# Tuning a helical minibinder against a bacterial S4 domain protein

The target was a bacterial RNA-binding S4 domain-containing protein: MRLDQFLQKTGIVKRRSLAKEICDRGQVEIGGRSAKAAHEVSPKDILKVKFHDRRCTYTVLGIPQGNVKKEDRVKYAQLTSEERFHEE

The starting design was an 89-residue minibinder: HFEERARREIRRLKRLFHRISEEFYEEGERMSKRELEALLRRLRRVKAAAQRLRHALRHAPKELRKKADNLVLKMKILDDAIDDKIDDK

In silico complex, binder last:
Amino acid sequence: MRLDQFLQKTGIVKRRSLAKEICDRGQVEIGGRSAKAAHEVSPKDILKVKFHDRRCTYTVLGIPQGNVKKEDRVKYAQLTSEERFHEE
Amino acid sequence: HFEERARREIRRLKRLFHRISEEFYEEGERMSKRELEALLRRLRRVKAAAQRLRHALRHAPKELRKKADNLVLKMKILDDAIDDKIDDK
Repeated sequence: MRLDQFLQKTGIVKRRSLAKEICDRGQVEIGGRSAKAAHEVSPKDILKVKFHDRRCTYTVLGIPQGNVKKEDRVKYAQLTSEERFHEE
Repeated sequence: HFEERARREIRRLKRLFHRISEEFYEEGERMSKRELEALLRRLRRVKAAAQRLRHALRHAPKELRKKADNLVLKMKILDDAIDDKIDDK
């Protein structure tokens, strides 16, 4: 599954177009490297997502095979840390 | 002088954005749909101003262009989050 699709299906980012933009702008890292929107996500990947004034780390628990209900999102991505910070 | 005014405007928009961001993260779970919609309207006014500034800076030095561009991206991210919360209500 593409990274941008995974972010959208798990609700980390609501809009697919924004998910694509943040990936292509280097705001998502896997294994310490920026990952592009088309990157294939695998179970056990560690996603570091840089939001406006925080960085969130997610562990990929599984890959959805279809639509994901809101209550089921935690089955596929688990927020493991959240760091608040000030940016310029 | 143009660059100084641009930097001041970036700081002003950052403060407005930060206030909206704090309101959302501190109180968003307790906000009604109507309150969240009002917060989103406030954000979109600030975002529109940031987008106009980014356009005005399109020929400015790279540092200033990047600052404005990053600010707009952060506002898009918060817009997405508030809109998602509204869907929950």

The target's site included a helix bearing Leu18, Glu21, Ile22 and Arg25, a basic loop at Lys14 and Arg15, and a patch around Phe51, His52, Arg54 and Arg84. The binder's third helix made most of the contacts, helped by its first. All structures and binding effects here were computed, not measured.

## 1. L73I

L73I was predicted to diminish binding. On the binder's third helix, Leu73 had rested against target Glu21, Arg25 and Gln27. Isoleucine, which branches closer to the backbone, missed Gln27, and binder Glu22 lost its salt bridge to target Arg84.

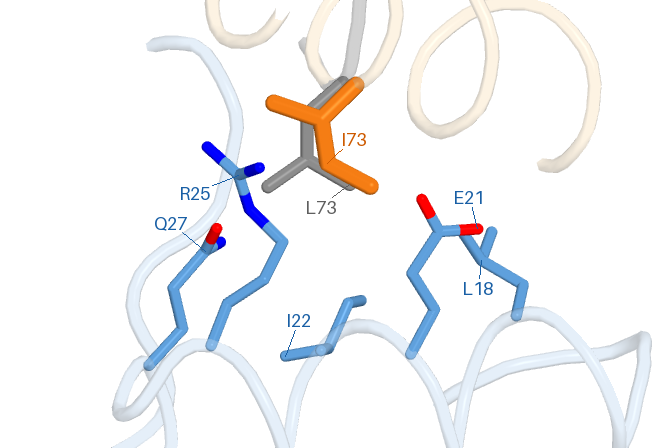
L73I beside target Glu21, Arg25 and Gln27, with the old side chain gray, the new one orange and target residues blue. In every panel, a dashed line is a polar contact in that particular model; the description keeps to bonds found in a majority of the models.

## 2. K67M+L73V+D79E

K67M+L73V+D79E was less likely to bind, by the model. The smaller Val73 reached only target Arg25, and Glu79 merely grazed target Arg15, where aspartate had formed a salt bridge. Position 67 made no lasting contact either way.

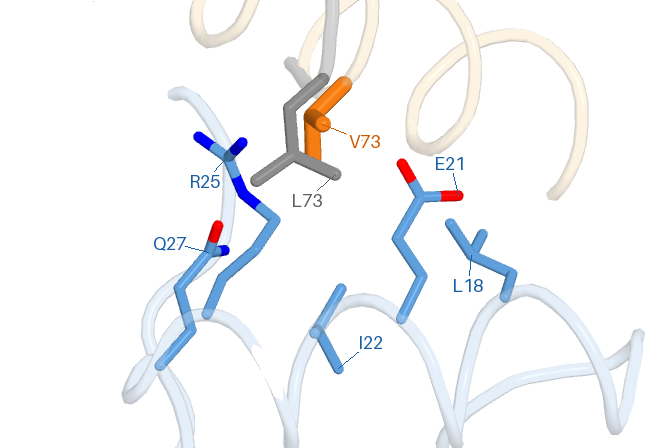
L73V with target Glu21, Ile22, Arg25 and Gln27.

## 3. K14N+H18F+L73H

K14N+H18F+L73H was predicted to boost binding and became the best design so far. His73 kept leucine's partners, added target Ile22, and hydrogen-bonded to target Glu21 and Gln27. On the first helix, Phe18 gained contact with target Glu87, while Asn14 stayed clear. Either new ring could have helped.

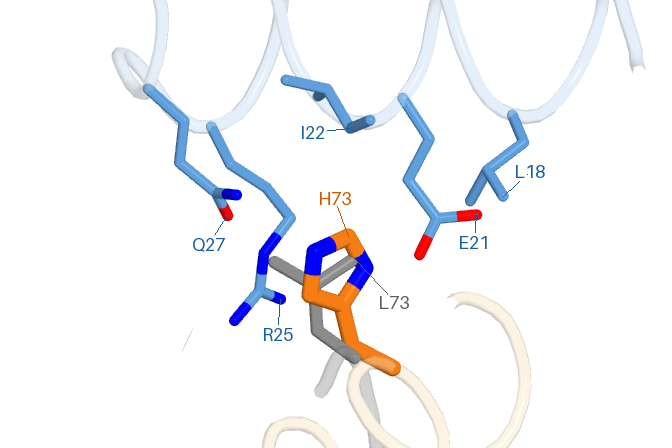
L73H among target Glu21, Ile22, Arg25 and Gln27.

## 4. Y25E

With Y25E, the binder was predicted to bind more tightly, so the substitution was kept. Tyr25, on the first helix, had only brushed target Asp53, Arg54 and Arg84. Glutamate formed a salt bridge with Arg84, suggesting that charge pairing suited this spot. Farther away, binder Asp84 gained bridges to target Lys70 and Arg73.

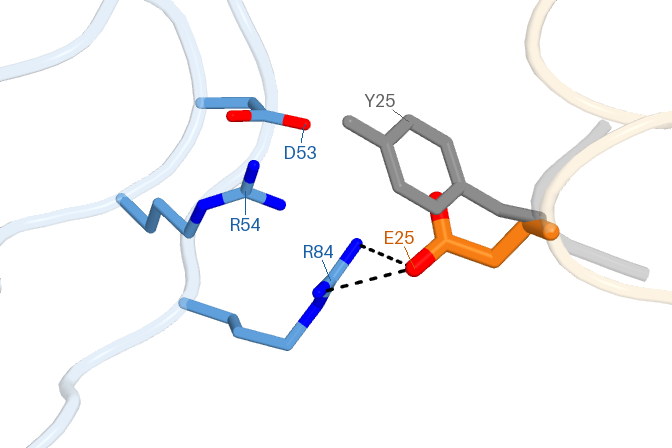
Y25E near target Asp53, Arg54 and Arg84.

## 5. E25Q+D80E+D83E

Predicted binding weakened with E25Q+D80E+D83E. Neutral Gln25 gave up the bridge to target Arg84. On the third helix, Glu83 still paired with target Arg15 but no longer with Lys14. Glu80 kept aspartate's backbone hydrogen bonds and added a bridge to Arg15, so the cost may have lain elsewhere.

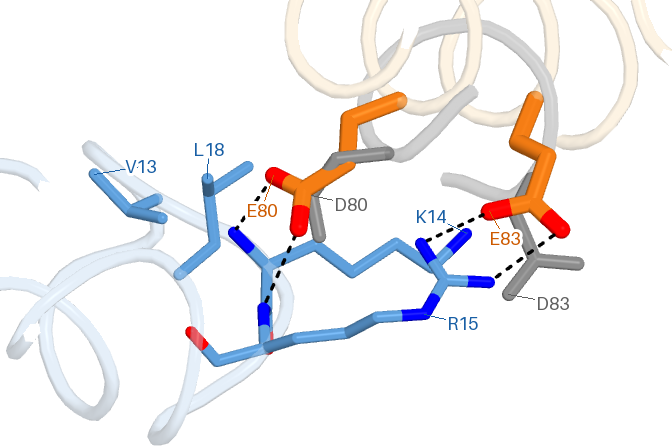
D80E and D83E beside target Val13, Lys14, Arg15 and Leu18.

## 6. D80Q

D80Q was predicted to diminish binding sharply. Asp80 had hydrogen-bonded to the backbone of target Lys14 and Arg15. Glutamine held only the Lys14 bond and lost contact with target Leu18, while neighboring salt bridges broke. A carboxylate probably suited this loop because it can accept hydrogen bonds from successive backbone NH groups.

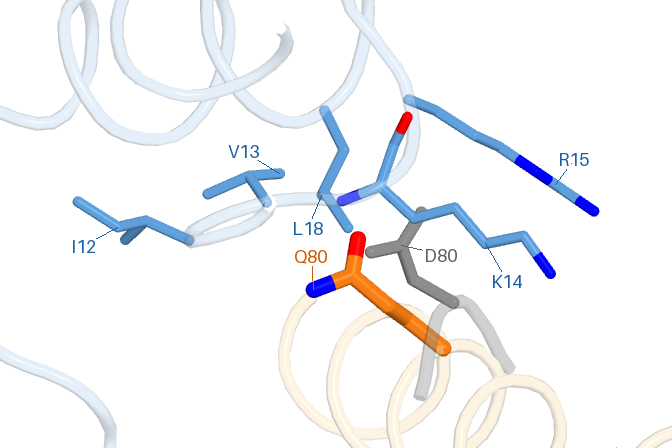
D80Q at the target loop containing Val13, Lys14 and Arg15.

## 7. N70S+K76Y+D83E

N70S+K76Y+D83E was far less likely to bind, by the model, which could not place it reliably. Binder Asn70 had hydrogen-bonded to target Arg25, Lys76 had paired with target Glu21, and Asp83 with target Lys14 and Arg15. Removing the lysine's charge was one plausible cause.

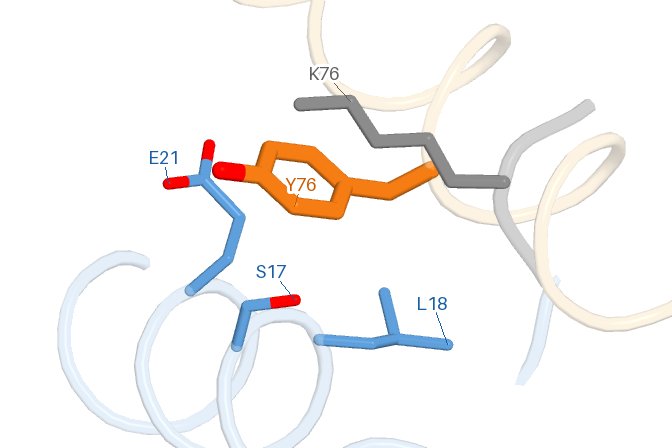
K76Y near target Ser17, Leu18 and Glu21.

## 8. F17D

The F17D mutant was predicted to bind much more weakly. Phe17, on the first helix, had leaned on target His52, whereas aspartate found no stable partner. Binder Lys76 and Ile77 also lost contact with target Leu18 and Ile22, respectively. The ring may have both covered His52 and steadied the binder's helices.

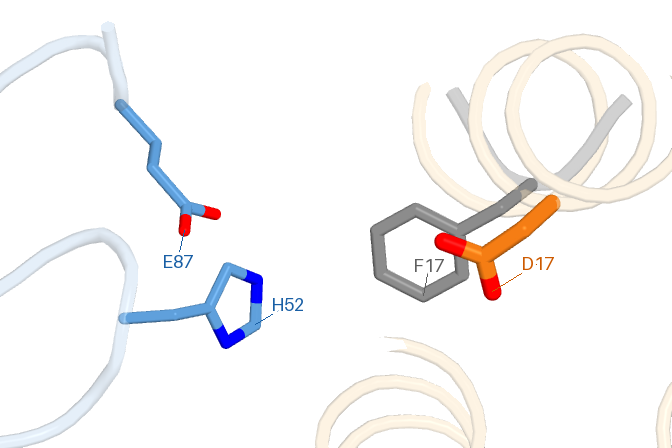
F17D with target His52 and Glu87.

## 9. E25Y+D69Y+D84T

E25Y+D69Y+D84T lowered predicted binding. Tyr25 lay against target Arg54 and Arg84, and Tyr69 touched target Arg25 and hydrogen-bonded to Glu21, but both replaced salt bridges. Thr84 lost the bridges to target Lys70 and Arg73. The new contacts apparently could not repay the loss of acidic groups.

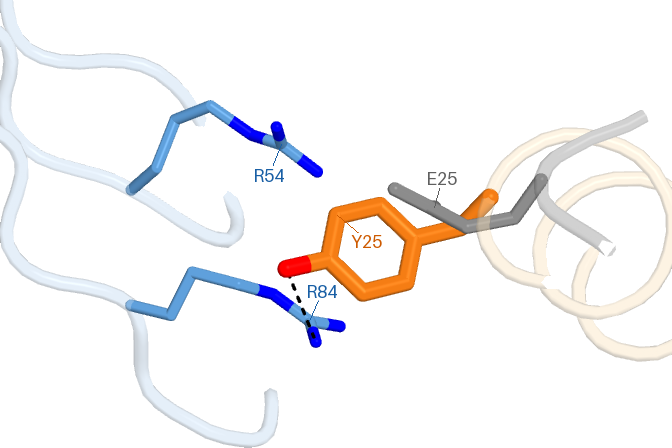
E25Y beside target Arg54 and Arg84.

## 10. E25R+H73F+D84E

E25R+H73F+D84E left predicted binding about the same and was not kept. Binder Arg25 faced the like charge of target Arg84, though it also packed against it. Phe73 retained histidine's packing without its hydrogen bonds, and Glu84 kept the bridge to target Arg73 but not Lys70. Gains and losses may have cancelled.

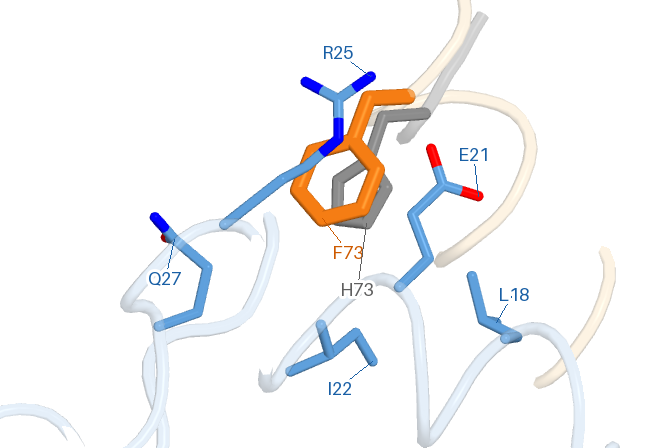
H73F among target Glu21, Ile22, Arg25 and Gln27.

## 11. N70A+I77F+D80K

For N70A+I77F+D80K, predicted binding fell steeply, and no trustworthy complex emerged. Alanine could not make Asn70's hydrogen bond to target Arg25. Phenylalanine added bulk where Ile77 had nestled among target Leu18, Ile22 and Phe51. Lys80 put a positive charge where aspartate had gripped the basic loop, a likely mismatch.

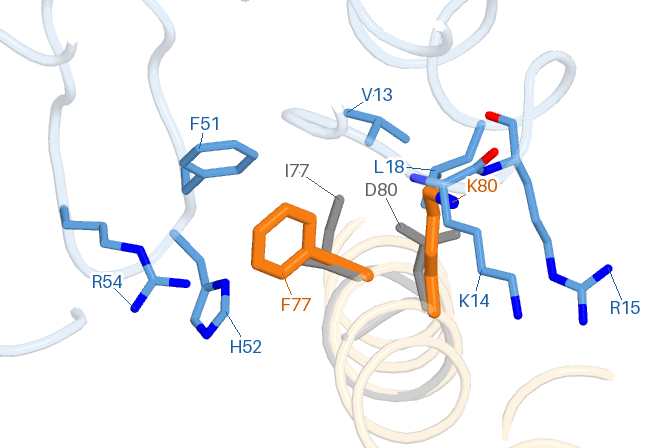
D80K and I77F, laid onto the earlier design's pose, with target Lys14, Arg15, Leu18 and Phe51.

## 12. E25S+R44A+D83Q

E25S+R44A+D83Q was predicted to bind more weakly. Ala44, on the second helix, removed a positive charge near target Arg15. However, Ser25 lost the bridge to target Arg84, and Gln83 only touched target Lys14, where aspartate had paired with both Lys14 and Arg15. Those losses probably outweighed any relief.

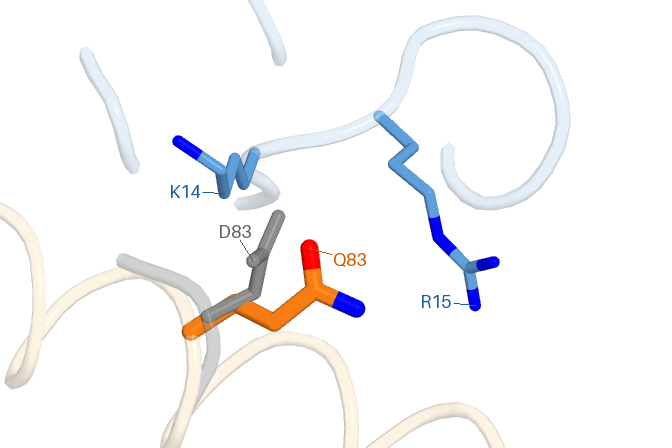
D83Q beside target Lys14 and Arg15.

## 13. F18H+H73E+K76N

The model rated F18H+H73E+K76N much less likely to bind and found no convincing placement. Binder Phe18 had touched target Glu87, while His73 and Lys76 had both engaged target Glu21. Adding an acid beside that glutamate while removing its lysine partner may have turned attraction into repulsion.

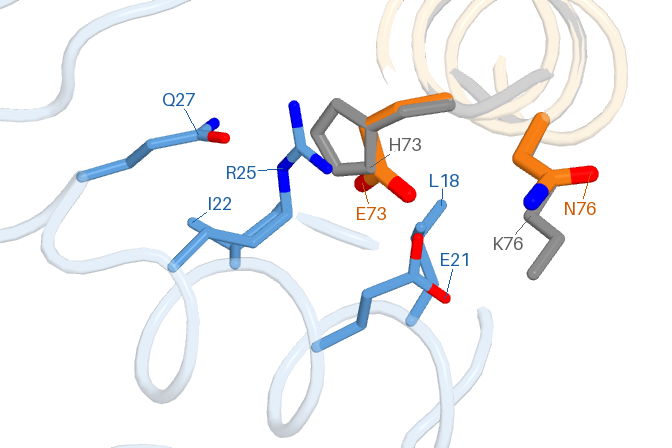
H73E and K76N, laid onto the earlier design's pose, with target Leu18, Glu21 and Arg25.

## 14. F17K+F18Y+D87L

F17K+F18Y+D87L was predicted to diminish binding greatly, leaving its position on the target uncertain. It replaced the rings touching target His52 and Glu87, and removed the acid paired with target Lys14. Losing Phe17 echoed mutant 8, although its share could not be separated.

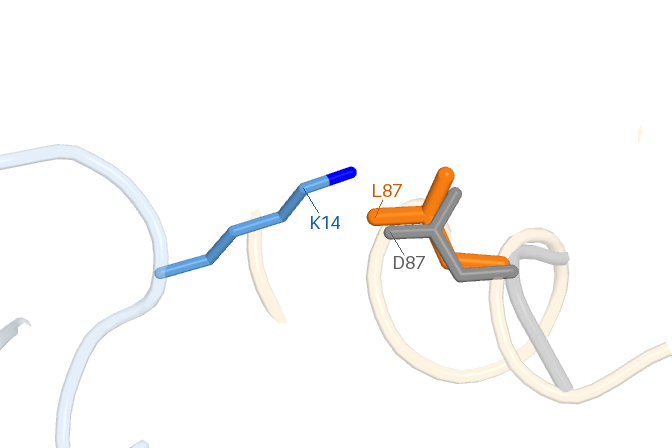
D87L, laid onto the earlier design's pose, with target Lys14.

## 15. N14K+E26R+H73F

N14K+E26R+H73F was more likely to bind, by the model, and became the best design so far. Phe73 covered target Glu21, Ile22, Arg25 and Gln27 without histidine's hydrogen bonds. The restored Lys14 just skimmed target Glu88, and position 26 had no stable contact before or after. Binder Ser21 and Ile77 newly engaged target His52, but other contacts vanished, so the gain had no clear source.

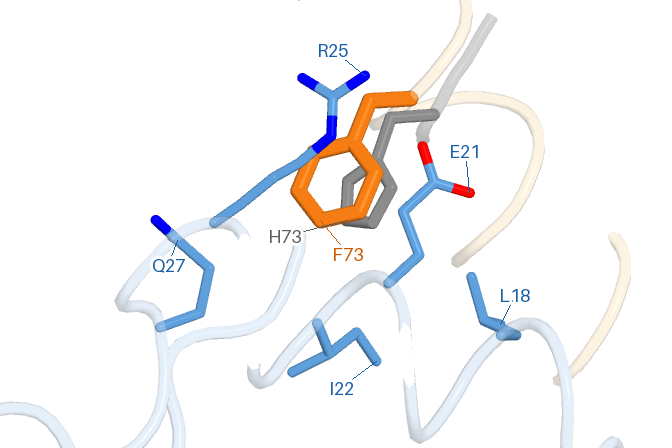
H73F against target Glu21, Ile22, Arg25 and Gln27.

## 16. F18Y+F73L+D84A

Predicted binding was essentially unchanged by F18Y+F73L+D84A, which was not carried forward. Tyr18 grazed target Glu87 as phenylalanine had, and Ala84 touched target Lys14 as aspartate had. Leu73 lost target Ile22, but binder Ile77 picked up Ile22 and Leu18, perhaps compensating.

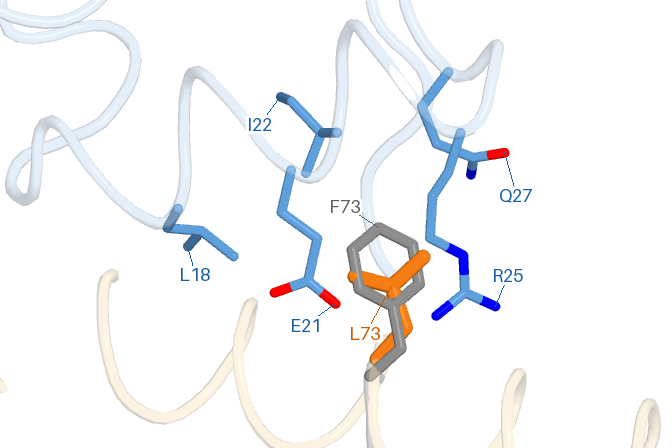
F73L with target Leu18, Glu21, Ile22, Arg25 and Gln27.

## 17. D69E+F73H+L78Q

D69E+F73H+L78Q was predicted to bind far more weakly. Glu69 lost aspartate's bridge to target Arg25, His73 lost phenylalanine's contacts, and Gln78 left target His52, which leucine had touched. Histidine had been accommodated at 73 earlier, so the longer acid or the loss of nonpolar Leu78 seemed likelier causes.

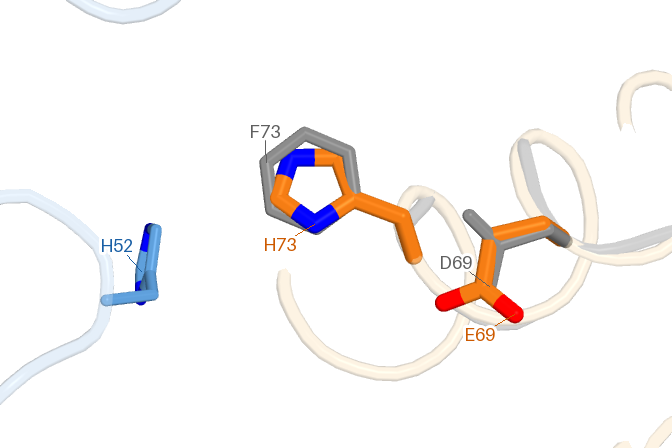
F73H and D69E, with the old binder laid onto the new pose, and target His52.

## 18. F73W+K74H+I77Y

With F73W+K74H+I77Y, modelled binding dropped heavily and no dependable arrangement was found. Larger rings replaced Phe73, on the target helix, and Ile77, against target Phe51 and His52, possibly crowding the interface. His74 also removed the lysine paired with target Glu87.

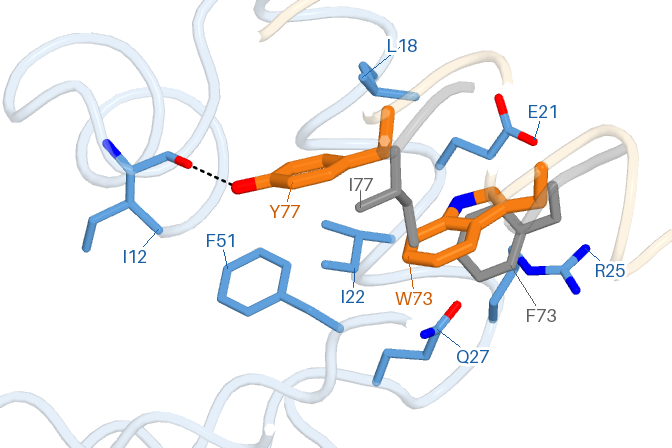
F73W and I77Y with target Leu18, Glu21, Ile22, Arg25 and Phe51.

## What this target wants from a binder

The best design overall was mutant 15, which differed from the start by H18F+Y25E+E26R+L73F. It was predicted to bind far more tightly, with a confidently modelled interface.

Its sequence was: HFEERARREIRRLKRLFFRISEEFEREGERMSKRELEALLRRLRRVKAAAQRLRHALRHAPKELRKKADNLVFKMKILDDAIDDKIDDK

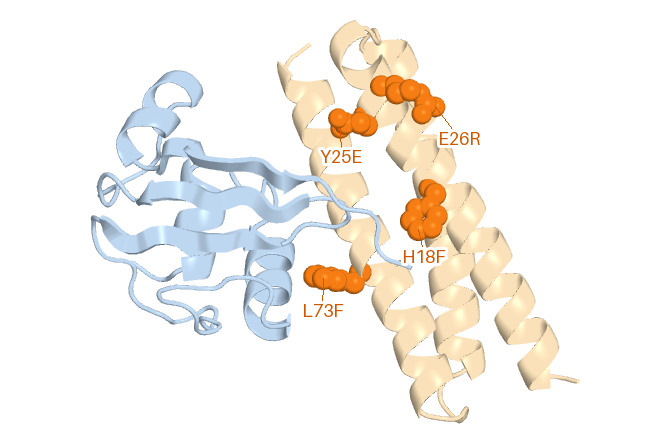
The final complex, with the target pale blue, the binder pale orange and side chains that differ from the start as orange spheres.

The predictions favored acidic binder residues facing the target's basic ones. Single substitutions supported Asp80 against the backbone of target Lys14 and Arg15, and Glu25 over tyrosine near target Arg84. Binder Asp79, Asp83 and Asp87 also paired with the basic loop, and Asp69 with target Arg25. Conversely, binder Lys74 and Lys76 met target Glu87 and Glu21. These pairings were tested only in combination.

For packing, the predictions favored binder Phe17 against target His52, with Ile77 and Leu78 nearby. Position 73, on the target helix, accommodated phenylalanine, histidine or leucine, while isoleucine fared worse than leucine.

The clearest changes to avoid were neutralizing Asp80 and replacing Phe17 with an acid. Mutants with aromatic rings at 77, or without Lys76, also had much poorer predicted binding, although each carried other substitutions.